The starting design is an 89-residue minibinder that lies with its first helix across a PD40 domain-containing protein from Bacteroidota.

Target: MNRKFSILLFVLVLSIAKAQLPDTDVWLFKLEKTKKELKLTDPKNISKRPGYDNQPSFSNDSKKIYYVSIREDKQADIYVYDIGNEKTIQLTKTKESEYSPVLTPDAKCLNSVVVESDSAQRIHFINSLTGISDKKFEVDSVGYYTFLNNDTVLYYKLTSPHSLRYYVKSTNEDKWLGNNPTRTFKTLNRHAFIYGVKDSVKVTFYKYDFVFQKAEKYAEYLSTSEDAVWHEQHGLLKSEGNKILRYEETKKEWITFFDLSSFGIKKITRFNFDPKNKFLVIVDNL

Starting binder: MPRPSDDDFELALLRYAQIDALMKRDFGDDFPVTEERFAETFRRHYPEFGLSDDELRALARRFVRAVEDFSAESIAEFGALFDRLAGRR

Modelled complex:
């Protein structure tokens, strides 16, 4: 049996039998603003590999993208793509898995959910240059998070059922906000945030105001598998197939904001904008 | 079975990683993953679930498959069963 026949047989067996992780690609687009429209240009696949690449987050200066990749060691690690030189490096190299990377405002640390040896999922402060964890925040069982400030974190906790909470370090208050959250929750201003709740039929978004201590229904949609993002200028956005839709408050309906079909995008499961409104990053789930 | 949503997979992957870490703590870094070892780890760290032997075996079987396959479907099935059993208690 020659090498070509053995290689072909091996490839055929692998393609028939092997189950795989979600095969995703991270795509970067430039935002181009004219007087009449905002459009996407210069598409780049920054994760040119088969396999799982997800959870992209821009650096505060819009020069880098942090993302999660699962490689040969079967664990999630943080990788950094430099937009200017188009090179990627591995940031975290420990035995622990890392998820949900977000750079701190001073850019000295990367926050990330780390699965620790005692099984706690805590938010770590990882040195953004060395990839070494420096300290950890007090909450545990964290799926997703956002810091409202240095003292207060809004977080998705893996309770039964899953819950949305906030924790205030200075007072040690951990307040339950609701069950069955989506991963989308975002600070609107110093005393308000937006968050999503889901059931088997729909996702409903609420605005919570700390002054009134009340939540007010803002928007809803019938899909439970899409991503949603709050943008300071464009408001509430969601993915739907290969499109990004924007919520129109006056008409209470969703309108097409971007259609990415011309770029060959199939299913947007994650998306983010950079802080300087120069880029869109998306995850295409093949 | 339909493919898991992005959220379902990500949360299931966290559950998988959590159990993997506990088993490595209980048995070290280099051991065969078996239903028996899973059951030992699960009973030690999650006694409050109050699982029947059949329920524990079903969960153990899904974890072993997730280790063997390491796929979207197998990991999501493990996570879904874990959460369903957790929500019942």
């Amino acid at each position: 049996m020659n090498r070509k026949f053995s290689i072909l047989l091996f490839v055929l067996v692998l393609s028939i039998a092997k189950a795989q992780l979600p095969d995703t690609d991270v795509w970067l687009f430039k935002l181009e603003k004219t007087k009449k429209e905002l459009k996407l240009t210069d598409p780049k696949n920054i994760s040119k590999r088969p396999g799982y690449d997800n959870q992209p987050s821009f650096s505060n200066d819009s020069k880098k993208i942090y993302y999660v990749s699962i490689r040969e060691d079967k664990q999630a690690d943080i990788y950094v793509y430099d937009i200017g030189n188009e090179k990627t490096i591995q940031l975290t190299k420990t035995k622990e898995s890392e998820y949900s990377p977000v750079l701190t405002p001073d850019a000295k640390c990367l926050n990330s959910v780390v699965v620790e040896s005692d099984s706690a999922q805590r938010i770590h402060f990882i040195n953004s240059l060395t990839g070494i964890s420096d300290k950890k925040f007090e909450v545990d069982s964290v799926g997703y998070y956002t810091f409202l400030n240095n003292d207060t974190v809004l977080y998705y906790k893996l309770t039964s059922p899953h819950s949305l909470r906030y924790y205030v370090k200075s007072t040690n208050e951990d307040k339950w906000l609701g069950n069955n959250p989506t991963r989308t929750f975002k600070t609107l201003n110093r005393h308000a945030f937006i968050y999503g709740v889901k059931d088997s039929v729909k996702v409903t978004f609420y605005k919570y105001d700390f002054v009134f201590q009340k939540a007010e229904k803002y928007a809803e949609y019938l899909s439970t598998s899409e991503d949603a993002v709050w943008h300071e200028q464009h408001g509430l956005l969601k993915s739907e197939g290969n499109k990004i839709l924007r919520y129109e408050e006056t008409k209470k309906e969703w309108i097409t904001f971007f259609d990415l079909s011309s770029f060959g995008i199939k299913k947007i499961t994650r998306f983010n904008f950079d802080p300087k409104n120069k880029f869109l990053v998306i995850v295409d789930n093949l | 079975m339909p493919r898991p949503s992005d959220d379902d997979f990500e949360l299931a992957l966290l559950r998988y990683a959590q159990i993997d870490a506990l088993m490595k703590r209980d048995f070290g870094d280099d051991f065969p993953v078996t239903e028996e070892r899973f059951a030992e780890t699960f009973r030690r760290h999650y006694p409050e679930f109050g699982l029947s032997d059949d329920e524990l075996r079903a969960l153990a079987r899904r974890f072993v498959r997730a280790v063997e396959d390491f796929s979207a479907e197998s990991i999501a099935e493990f996570g879904a069963l874990f959460d369903r059993l957790a929500g019942r208690r």

On that helix, the binder's Asp6, Asp7 and Glu10 face a basic target patch of Arg183, Lys198 and Arg270, while its Leu11, Leu13 and Leu14 rest on target tyrosines. The binder's Phe70 to Ala72 add a second foothold near the target's Leu21.

All structures and binding outcomes here come from computation, not measurement. Mutations are always in the binder, and the residues they contact are the target's. The parent sequence is the best design so far.

Q: In the first helix, Arg15 hydrogen-bonds to the Leu158 backbone and Gln18 rests on Ser119. Is R15H with Q18R likely to hurt the interaction?

A: No, it is predicted to help, and this variant becomes the parent sequence. His15 only grazes Leu158 and His162, but Arg18 keeps Ser119 and hydrogen-bonds to Gln121. Arginine's longer reach may explain the gain, though neither mutation is tested alone.

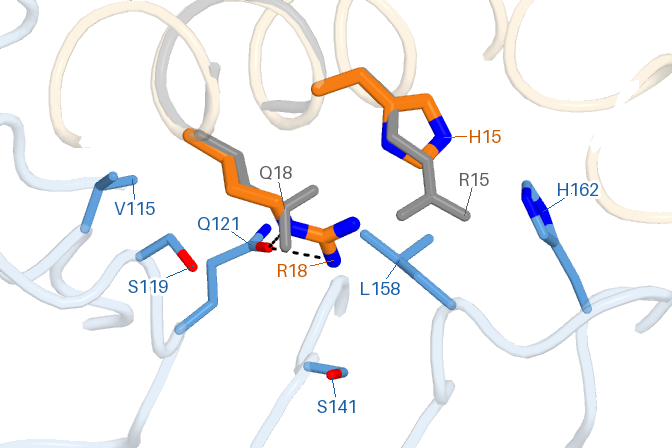
R15H and Q18R near Ser119, Gln121, Leu158 and His162, with old side chains gray, new ones orange and target residues blue. Here and below, any dashes link polar atoms that lie close in one sampled model; the text goes by what most predictions agree on, which may be fewer bonds.

Q: Asp7 sits against Arg183, and Leu11 against Tyr144 and Tyr156. Before ordering D7E with L11I, should we expect binding to suffer?

A: No, predicted binding improves, and both mutations carry forward. Glu7, one carbon longer, forms a salt bridge with Lys198, hydrogen-bonds to the Arg183 backbone and touches Tyr144 and Thr182. Ile11 keeps both tyrosines and adds Leu158 and His162. Both probably fill this region better.

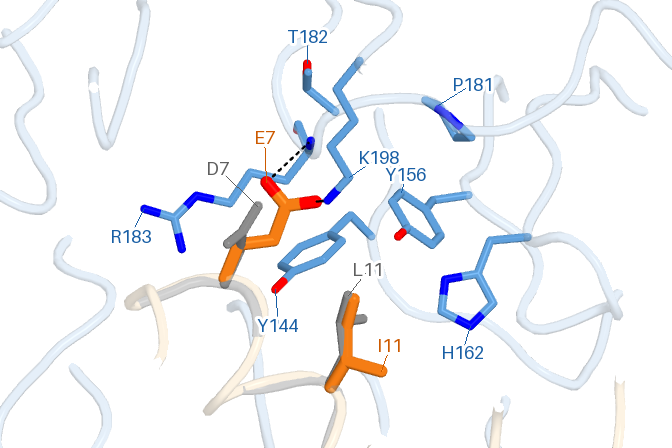
D7E and L11I among Tyr144, Tyr156, Arg183 and Lys198.

Q: With Glu7 reaching Lys198 and Ile11 nestled against those tyrosines, does the E7D, I11A variant enhance predicted binding?

A: No, it sharply reduces it, so the parent sequence stays. Asp7 pairs with Arg183 but misses Lys198, and Ala11 merely brushes His162. Earlier parents also had Asp7, so lost hydrophobic bulk at position 11 is the likelier cause.

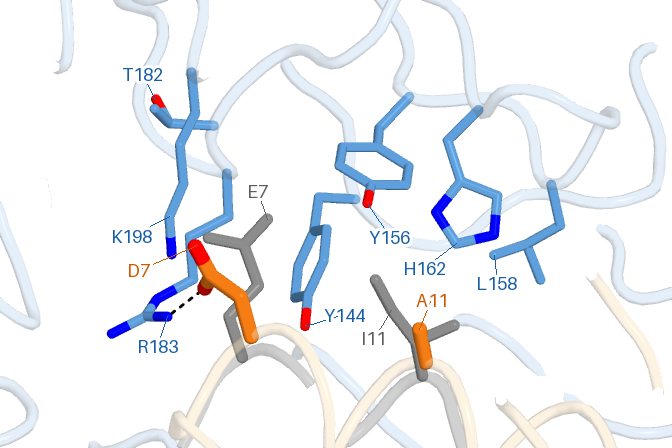
E7D and I11A near Tyr144, Tyr156, His162 and Lys198.

Q: Glu10 forms salt bridges with Arg183 and Arg270, and Leu14 leans on Tyr99. Do E10K and L14P leave predicted binding better or worse?

A: Far worse, with no reliable binding arrangement, and both are dropped. Lysine would bring positive charge to two arginines, and proline tends to break helices, so either could be responsible.

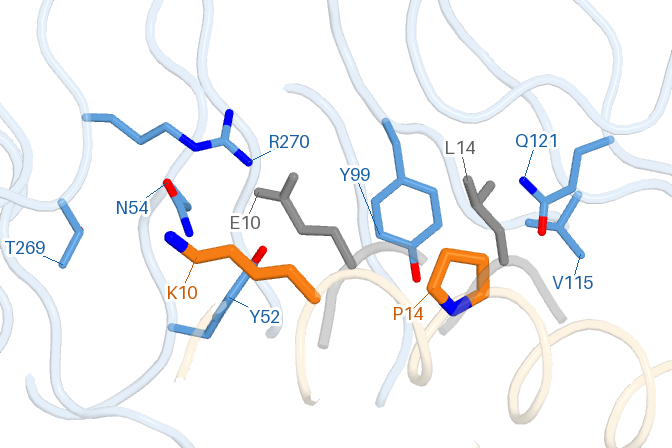
E10K and L14P near Tyr99, Gln121 and Arg270.

Q: Leu13 touches the target's Ile70 and shares Tyr99 with Leu14. What do L13K and L14A do to predicted affinity?

A: They lower it greatly and are not kept. The binder finds no convincing placement. Adding a charge while shortening its neighbour plausibly removes too much packing around Tyr99.

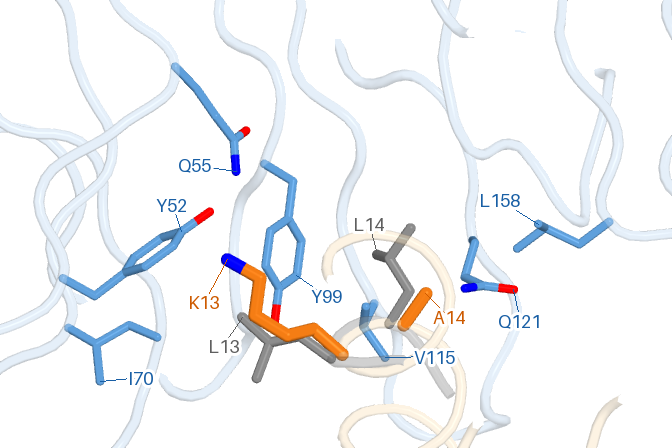
L13K and L14A, laid onto the parent's pose, near the target's Ile70 and Tyr99.

Q: In the binder's loops, Ser5 skims Glu226, while Phe70 fits against the target's Leu21, Ile70 and Lys74. How would you describe the impact of S5H with F70I?

A: Strongly negative, by prediction, so the parent sequence stands. His5 hydrogen-bonds to the Ser225 backbone, but the new isoleucine loses the target's Ile70. The binder shifts, and its Asp29 parts from Lys95. The smaller side chain may anchor this loop less well.

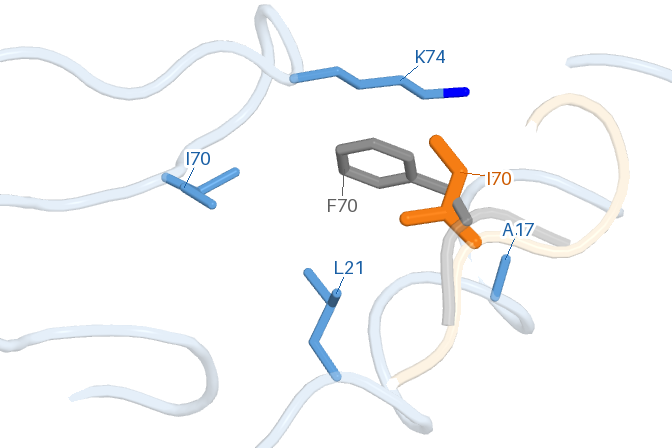
F70I beside the target's Leu21, Ile70 and Lys74.

Q: Asp6 hydrogen-bonds to Asn54 and pairs with Arg183, while Arg18 lies on Ser119. Is D6Q with R18Y likely to hurt the interaction?

A: Yes, it is predicted to hurt badly, and neither is retained. No dependable pose emerges. Glutamine cannot form the salt bridge, and a rigid tyrosine may suit the polar surface around Ser119 poorly, but the effects cannot be separated.

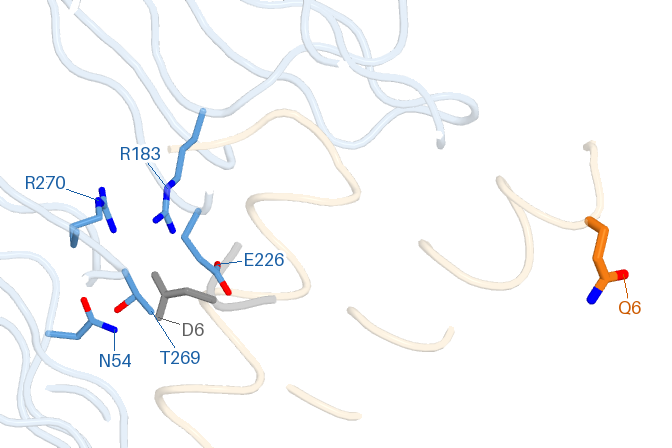
D6Q, laid onto the parent's pose, near Asn54, Arg183 and Arg270.

Q: Ser5 hardly meets Glu226, and Leu14 rests on Tyr99. Before ordering S5K with L14D, should we expect binding to suffer?

A: No, the prediction is essentially neutral, and the parent sequence remains. Lys5 lies against Glu226 and hydrogen-bonds to the Ser223 and Ser225 backbones. Asp14 trades Tyr99 for a hydrogen bond to Gln121. Position 14 apparently accepts a polar group with a partner, although Lys5 could be masking a cost.

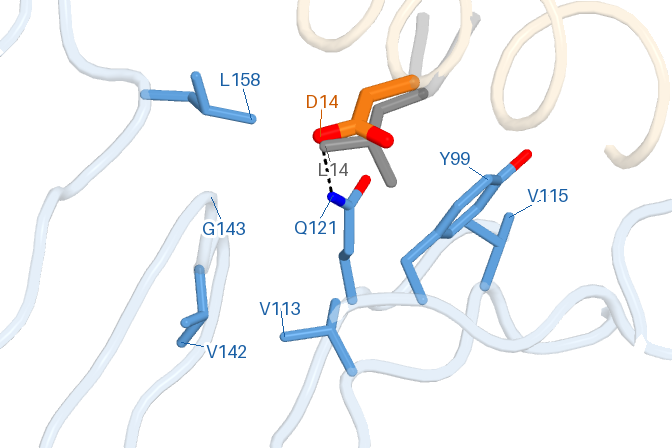
L14D near Tyr99, Val115 and Gln121.

Q: Besides its arginine partners, Glu10 contacts Gln55 and Tyr144, while Leu13 sits on Tyr99 and the target's Ile70. Does the E10V, L13M variant enhance predicted binding?

A: No, it reduces it substantially and is set aside. The binder moves, leaving Val10 without a consistent partner and Met13 against the target's Leu14. Valine probably lacks both the charge and the reach to replace glutamate, though methionine may contribute.

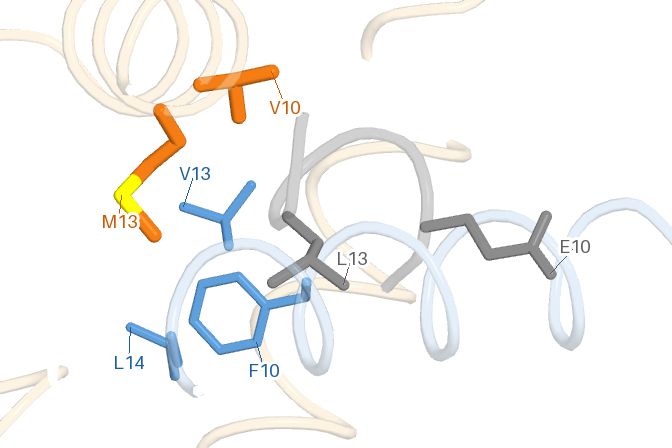
E10V and L13M, with the old binder laid onto the new pose, near the target's Phe10, Val13 and Leu14.

Q: Asp6 engages Asn54 and Arg183, and Leu13 spans Tyr99 and the target's Ile70. Do D6L and L13V leave predicted binding better or worse?

A: Worse, so neither carries forward. Leu6 settles against Pro22, Thr24, Tyr52 and Thr269 but gives up the side-chain hydrogen bond and salt bridge. Val13 keeps only Tyr99. The added packing seems not to repay these losses.

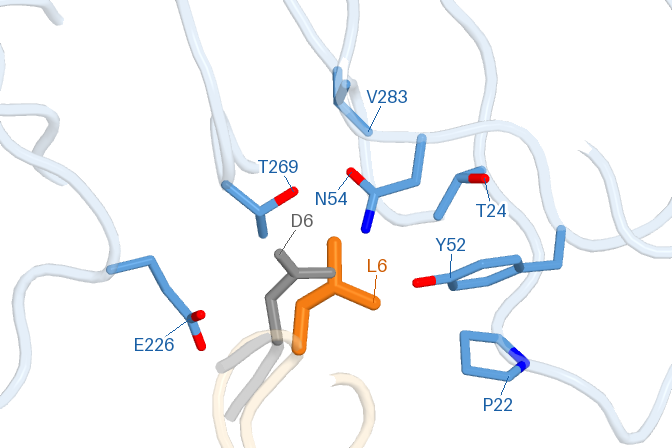
D6L near Pro22, Tyr52, Asn54 and Thr269.

Q: Ser5 sits at the fringe of Glu226, and Glu10 bridges two arginines beside Gln55 and Tyr144. What do S5K and E10F do to predicted affinity?

A: They leave it about unchanged, and the parent sequence is kept. Lys5 again finds Ser223, Ser225 and Glu226, while Phe10 lies among Gln55, Tyr99 and Tyr144. Aromatic packing, perhaps helped by Lys5, may offset the lost salt bridges, so charge at position 10 appears replaceable.

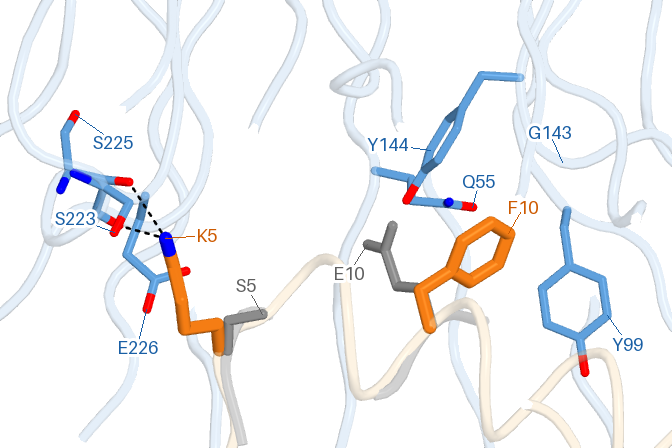
S5K and E10F near Gln55, Tyr99, Tyr144 and Glu226.

Q: Further along the first helix, Arg25 touches Asp118, while Phe70 holds the foothold by Leu21. How would you describe the impact of R25L with F70I?

A: Strongly negative, by prediction, and the variant is discarded. Its placement is too uncertain to interpret. Both variants containing F70I fare badly, which suggests the ring matters, but losing a positive charge beside Asp118 could also hurt.

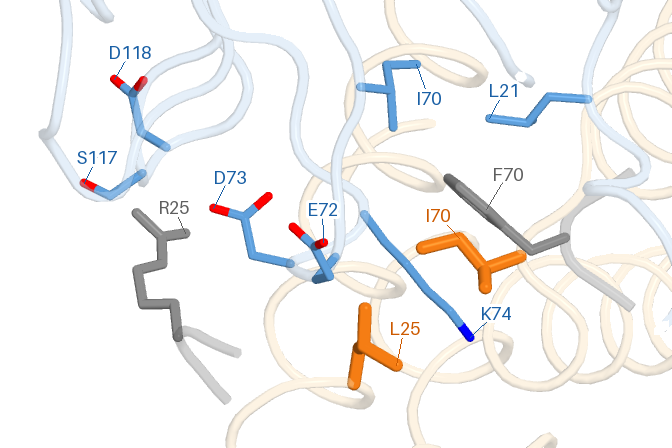
R25L and F70I, laid onto the parent's pose, near the target's Leu21, Ile70 and Asp118.

Q: Leu13 contacts Tyr99 and the target's Ile70, while His15 scarcely reaches Leu158 and His162. Is L13H with H15R likely to hurt the interaction?

A: No, predicted binding stays about the same, as does the parent sequence. His13 keeps the target's Ile70 and hydrogen-bonds to Tyr99 and the Lys74 backbone, while Arg15 rests on Leu158. These gains may be cancelled elsewhere, as the binder's Asp6 loses its Arg183 salt bridge and nears the like-charged Glu226.

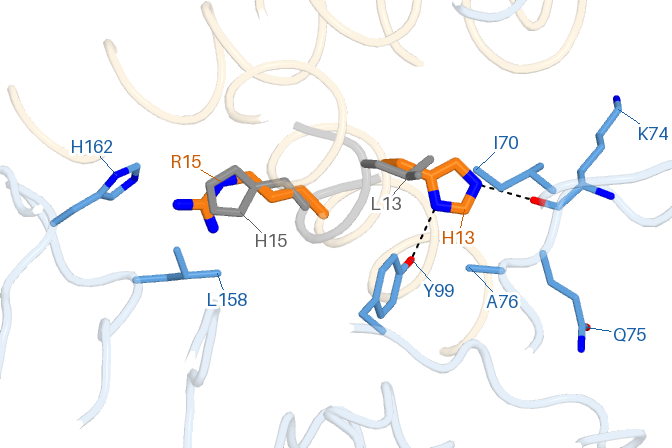
L13H and H15R near the target's Ile70, Lys74, Tyr99 and Leu158.

Q: Leu14 leans on Tyr99, and Asp83, in the fourth helix, hydrogen-bonds to His162. Before ordering L14Q with D83E, should we expect binding to suffer?

A: No, predicted binding improves, and both mutations are adopted. Gln14 keeps Tyr99 and hydrogen-bonds to Gln121, combining what leucine and aspartate each offered. Glu83 retains its bond to His162 and now also packs against it. Either longer-reaching polar side chain could account for the gain.

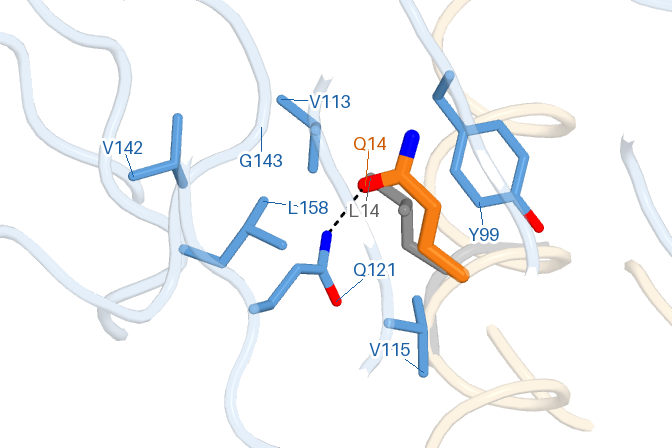
L14Q near Tyr99, Val115 and Gln121.

This variant is the best overall. It carries D7E, L11I, L14Q, R15H, Q18R and D83E, and is predicted to bind far better than the starting design, with a confidently modelled interface.

Final binder: MPRPSDEDFEIALQHYARIDALMKRDFGDDFPVTEERFAETFRRHYPEFGLSDDELRALARRFVRAVEDFSAESIAEFGALFERLAGRR

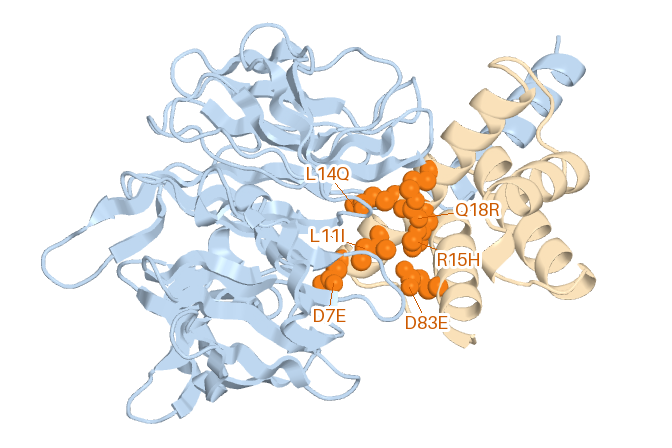
The final complex, with the target pale blue, the binder pale orange and side chains that differ from the start as orange spheres.

The predictions favor an acidic start to the binder's first helix, with Asp6, Glu7 and Glu10 facing the target's Arg183, Lys198 and Arg270. Phenylalanine appears tolerable at position 10, at least alongside Lys5. Binder position 11 wants hydrophobic bulk against Tyr144 and Tyr156, and position 13 wants leucine, or perhaps histidine, spanning the target's Ile70 and Tyr99. Long polar side chains suit the rest, with the binder's Gln14 and Arg18 reaching Gln121, and its Glu83 meeting His162. Phe70 is best kept as the binder's second anchor.

Because mutations come in pairs, the cautions are tentative. The predictions argue against removing the charge at binder position 6, lysine or valine at 10, alanine at 11, proline or alanine at 14, and a smaller side chain at 70.